# Replacements in a nanobody against a Bartonella RelE/ParE family toxin

The target was a type II toxin-antitoxin system RelE/ParE family toxin from an unclassified Bartonella: MAYQLTPQAEQDLEEIWHFGAQTWSENQADKYLDELVSVFELISIMPNLAPLRHNFEPPVHIHVHHQHVIIYNLVGENIVIIRILGGKQNWPVLLKELDF

The starting binder was a 125-residue nanobody: DVQLVESGGGLVQPGGSLRLSCAASGRTSRIRAMGWFRQAPGKEREFVVAIRWRSGKPDAVSLEGRFTISRDNAKNTVYLQINSLRPEDTAVYYCASPNPFQGGVSRNEENYAYWGQGTLVTVSS

Predicted complex (target, then binder):
């Protein structure tokens, strides 16, 4: 399978990068972004690694990587990365604002 | 978004040297790598060399050591040093940067999201 990011997920990654660059270094921010991209590639190979969570509308897959939650779904033959949110964010509320 | 501008192309004699520059501007946080492609007249565009932007070695080489890529992160610029120029090096040279969220350095031009307009290098006697 291939994967793609929503515009909001791209913005989420950009914000994660800027936070890491300011908090630690640009090199560390790049390393963490590389890790997240590797997780997206793993999800593309094993899309059901994280179970579908039916308590959301629409149901979504949720994968945890360090302090972030990767929210995705399968759309046809593709993985769509919907959001990448901090573990302390109110992501159930944020997900109600998505239109995909 | 990200803009890439090449400069430094021109007419050179065989055996000569030339340094191309690629300056990046705009959303430079999206630059994770930079690479060079070239397209000779009547041929398909081909990969030359690429480098990761902030990690790894600050330079890399290609084509029997005749092509060296280097970076200056303070200026958001990469350079392509071309030595021992041959007539077959005549081409339009393009600077490119891959999609930061869909992999890294690649030889496949399909993985590159940002492209400059190109700079012409002509090697003739």

The site combined a target strand, carrying Tyr3 and Leu5, with a helical surface where acidic Glu10, Glu14, Asp30 and Asp34 accompanied hydrophobic Leu13, Trp17 and Leu33. Binder arginines in CDR1 and CDR2 initially formed salt bridges with the target, while Phe101 in CDR3 lay against target Leu5, Glu10, Leu13 and Leu33.

All structures and binding effects here were computed, and none was measured. Numbering is sequential along each chain and follows no antibody scheme. Each round tested one replacement on the working design, the best up to that point.

## Round 1: P100R

In the P100R variant, the predicted interaction with the target was strengthened. Pro100 in CDR3 had only grazed target Leu33 and Val37, whereas arginine formed a salt bridge with Glu14 and rested against Trp17 and Leu33. Its charged tip and long aliphatic stem probably suited this mixed surface.

The pose also shifted. Binder Arg52 gained a salt bridge with target Glu41, and binder Arg32 and Phe101 settled against target Val37 and Glu14, respectively. Binder Ser29 left target Trp17, and binder Arg30 and Arg32 lost their respective bridges to target Glu14 and Asp30. P100R was carried forward.

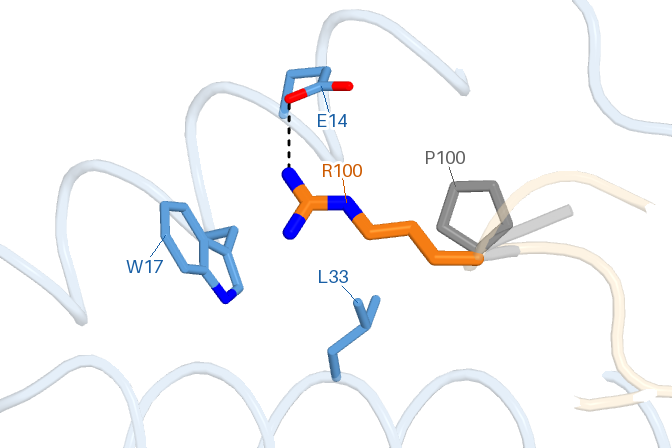
P100R with target Glu14, Trp17 and Leu33, showing the old side chain in gray, the new one in orange and target residues in blue. Dashes in these pictures mark polar contacts in a single prediction; the description keeps to bonds found in a majority of the models.

## Round 2: G103I

G103I, applied to the working design, yielded a far looser predicted binder. The backbone of Gly103 in CDR3 had hydrogen-bonded to target Tyr3, but the isoleucine variant could not be placed reliably. A bulky, branched side chain may have obstructed that close backbone approach. Glycine stayed.

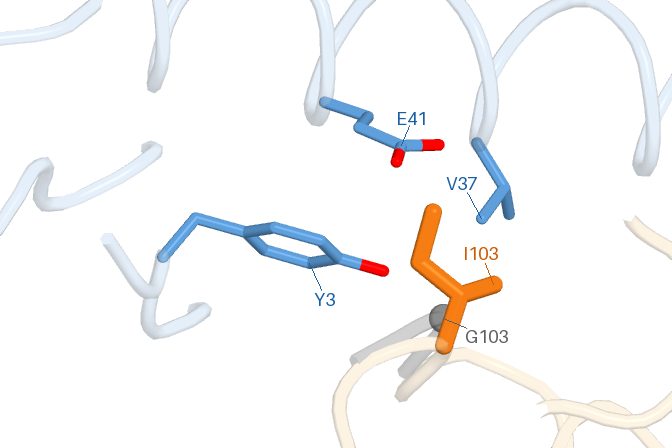
G103I with target Tyr3, Val37 and Glu41.

## Round 3: V105N

For V105N, computed binding was far lower. Val105 in CDR3 had made no lasting target contact, yet the variant had no trustworthy pose. The contacts did not explain this, although valine might have supported the loop's shape. The replacement was dropped.

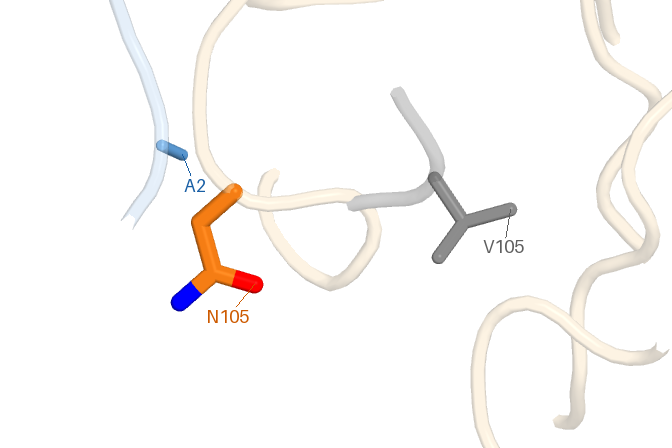
V105N, laid onto the earlier design's pose, with target Ala2.

## Round 4: R32L

In the R32L variant, the modelled interaction was greatly weakened. Arg32 in CDR1 had lain against target Asp34 and Val37, forming a salt bridge with the aspartate. With leucine, no convincing complex emerged, suggesting that a shorter, uncharged side chain could not substitute beside this acid. Arginine was retained.

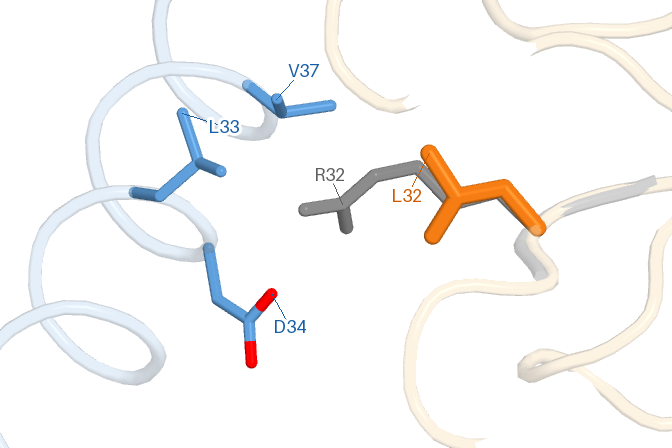
R32L, superimposed on the earlier design's pose, with target Leu33, Asp34 and Val37.

## Round 5: R52T

R52T yielded a binder predicted to be looser. Arg52 in CDR2 had paired with target Glu41, while threonine made no stable contact. It presumably lacked both the reach and the charge for that salt bridge, and it was not kept.

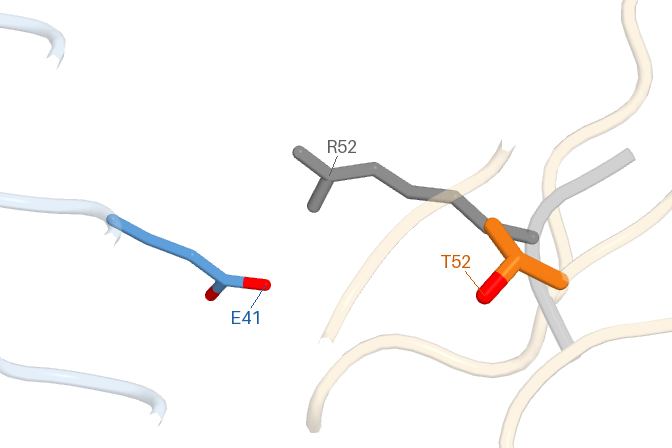
R52T with target Glu41.

## Round 6: N111D

For N111D, predicted binding was lower. Asn111 in CDR3 had just brushed target Gln4, and aspartate held no persistent contact. So small a loss hardly explained the result, though added negative charge may have been unwelcome against an acidic site. Asparagine remained.

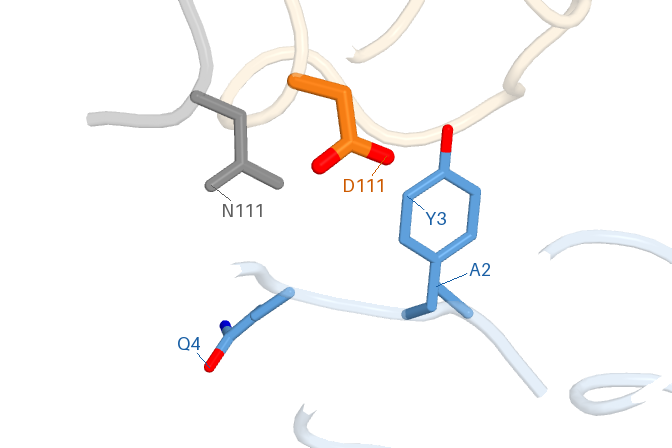
N111D with target Ala2, Tyr3 and Gln4.

## Round 7: G103P

In the G103P variant, the computed interaction was severely weakened. Binder Gly103 had made a backbone hydrogen bond to target Tyr3, and proline left no dependable pose. Proline lacks an amide hydrogen and restricts the backbone. Taken with isoleucine, it suggested that this position needed glycine's small size or flexibility. The working design was unchanged.

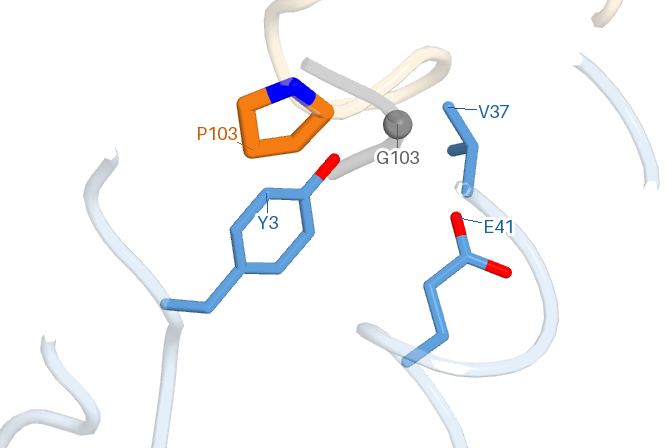
G103P with target Tyr3, Val37 and Glu41.

## Round 8: S29R

S29R, applied to the working design, yielded a tighter predicted binder. Ser29 in CDR1 had been in marginal contact with target Asp30, whereas arginine hydrogen-bonded to target Asn27. Greater reach probably helped, as might positive charge near the target's acids. S29R was carried forward alongside P100R.

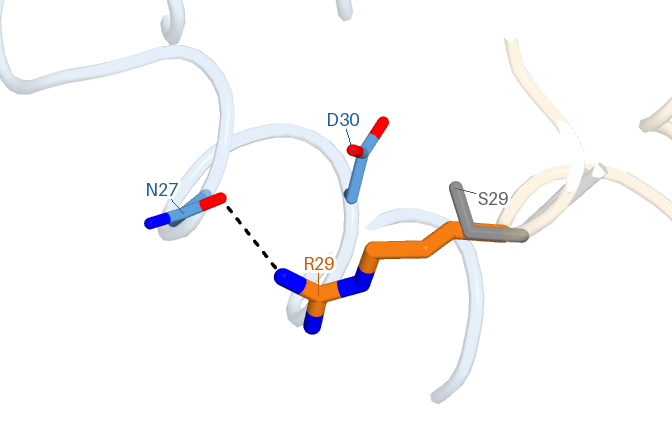
S29R with target Asn27 and Asp30.

## Round 9: G103P

For G103P, now on the Arg29 background, modelled binding was again far lower. Where binder Gly103 had bonded through its backbone to target Tyr3, proline gave no credible arrangement. The gain in CDR1 apparently could not offset this change in CDR3, and glycine stayed.

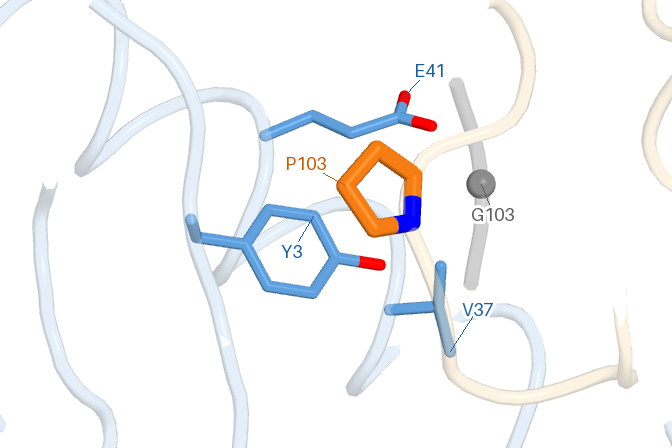
G103P beside target Tyr3, Val37 and Glu41.

## Round 10: F101S

In the F101S variant, the predicted interaction was sharply weakened. Phe101 in CDR3 had nestled among target Leu5, Glu10, Leu13, Glu14 and Leu33, with its backbone hydrogen-bonded to Tyr3. The serine variant could not be positioned with confidence. Serine could in principle make the same backbone bond, so loss of the ring's hydrophobic packing was the likelier cause. Phenylalanine was kept.

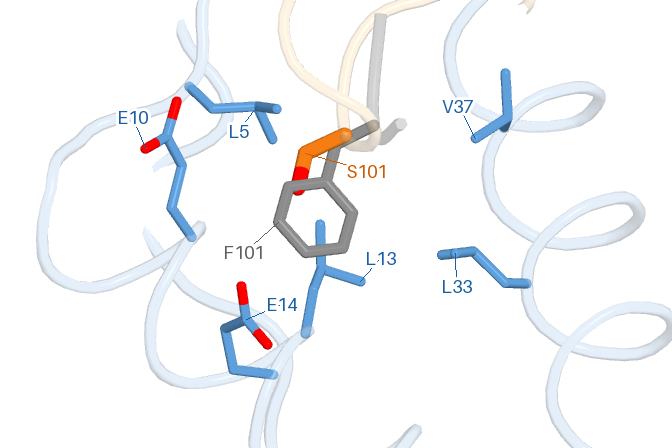
F101S, laid onto the earlier design's pose, with target Leu5, Glu10, Leu13, Glu14, Leu33 and Val37.

## Round 11: Q102Y

Q102Y yielded a binder predicted to be roughly equivalent to the working design. Gln102 in CDR3 had skimmed target Tyr3 and Leu5. Tyrosine lay along target Tyr3, Gln4 and Leu5 and hydrogen-bonded to the Leu5 backbone, but binder Asn99 lost its hydrogen bond to target Glu10. Gain and loss may have cancelled, and tyrosine was not adopted.

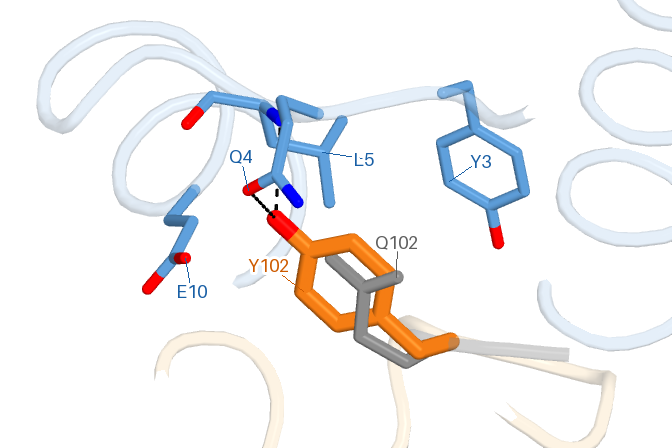
Q102Y with target Tyr3, Gln4, Leu5 and Glu10.

## Round 12: K57T

For K57T, computed binding was about steady. Neither lysine nor threonine at this CDR2 position engaged the target consistently, which probably explained why this positive charge was dispensable. The working design kept Lys57.

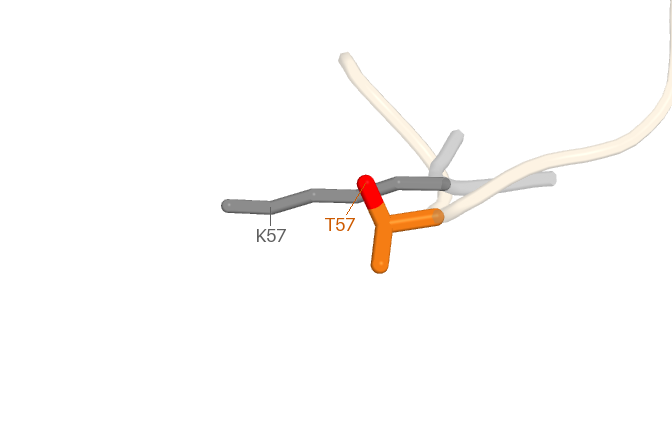
K57T, with no target residue close enough to be drawn.

## Round 13: A33S

In the A33S variant, the modelled interaction was strengthened. Neither alanine nor serine at this CDR1 position had a sustained target contact, so the contacts offered no explanation. The added hydroxyl might have steadied the loop next to binder Arg32. A33S joined the working design.

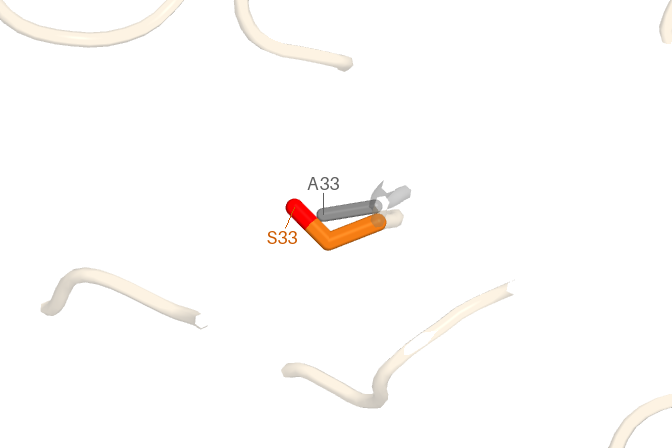
A33S, with no target residue near enough to show.

## Round 14: M34I

M34I yielded a binder with about the same predicted affinity. Met34 in CDR1 made no regular target contact, and neither did isoleucine. One hydrophobic side chain seemingly stood in for the other, and methionine was retained.

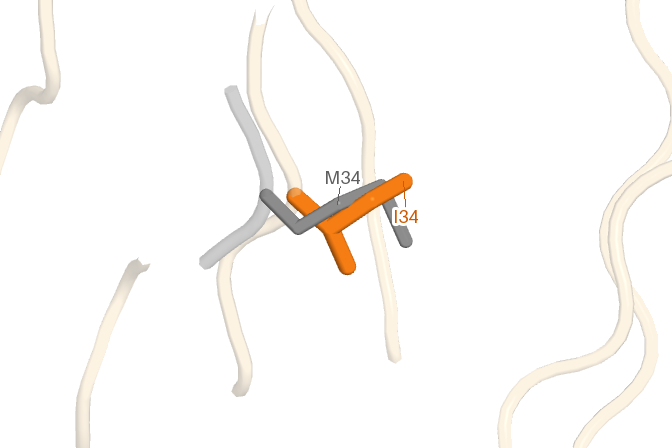
M34I, with no target residue within drawing distance.

## Round 15: G103P

For G103P, with binder Ser33 now present, expected binding was once more far lower. Binder Gly103 had still bonded to target Tyr3, and the proline variant again lacked a reliable pose. The recurrence across backgrounds pointed to a local backbone requirement. Proline was discarded.

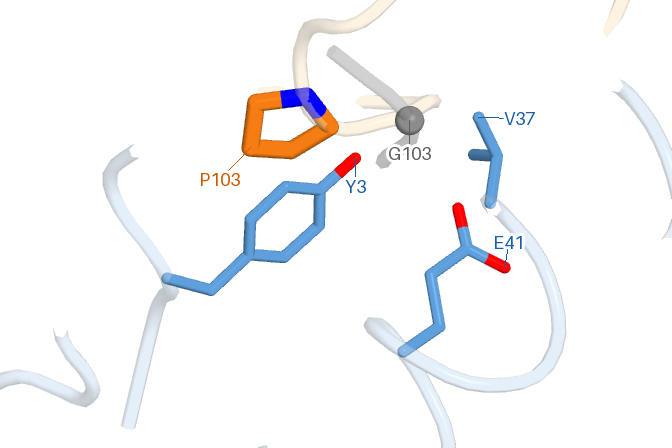
G103P near target Tyr3, Val37 and Glu41.

## Round 16: R29H

In the R29H variant, the predicted interaction was essentially preserved. By now, binder Arg29 lay against target Asp30 and formed a salt bridge with Asp34, whereas histidine made no lasting contact. The contacts did not explain this tolerance, which cautioned against crediting arginine's earlier advantage over serine to a particular bond. Arg29 stayed.

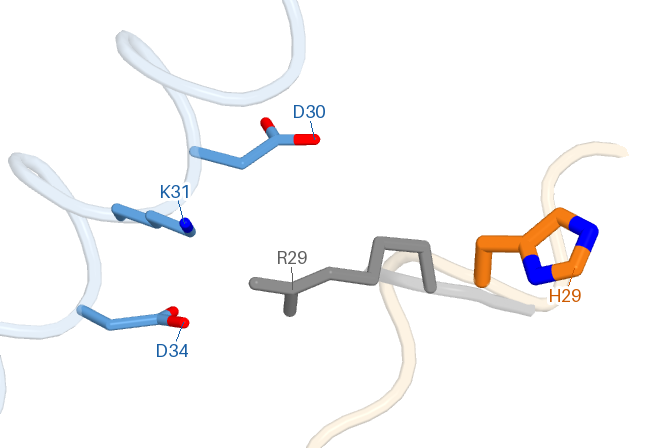
R29H with target Asp30, Lys31 and Asp34.

## The design with S29R, A33S and P100R

The best design overall carried S29R, A33S and P100R: DVQLVESGGGLVQPGGSLRLSCAASGRTRRIRSMGWFRQAPGKEREFVVAIRWRSGKPDAVSLEGRFTISRDNAKNTVYLQINSLRPEDTAVYYCASPNRFQGGVSRNEENYAYWGQGTLVTVSS

Its predicted binding was far better than that of the starting nanobody, with moderate confidence in the modelled interface.

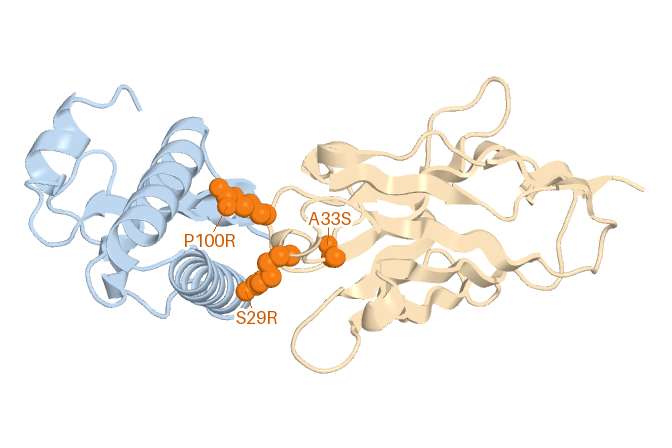
The whole final complex, with the target pale blue, the binder pale orange and the side chains changed by S29R, A33S and P100R as orange spheres.

## What this target wanted from a binder

The predictions favored an interface built around CDR3. Binder Arg100 spanned target Glu14 and the hydrophobic Trp17 and Leu33, Phe101 set a large ring among the target's leucines, and Gly103 brought its backbone to target Tyr3. Long, positive side chains at binder positions 32 and 52 paired with target Asp34 and Glu41. Arginine or histidine at binder position 29 and serine at 33 were also favored, for less certain reasons, while positions 34, 57 and 102 tolerated the replacements tried.

The predictions argued against bulk or rigidity at binder position 103, a small polar residue at 101, and shorter, neutral side chains at 32 or 52. They also disfavored asparagine at 105 and aspartate at 111, so having little target contact did not make a position safe to change.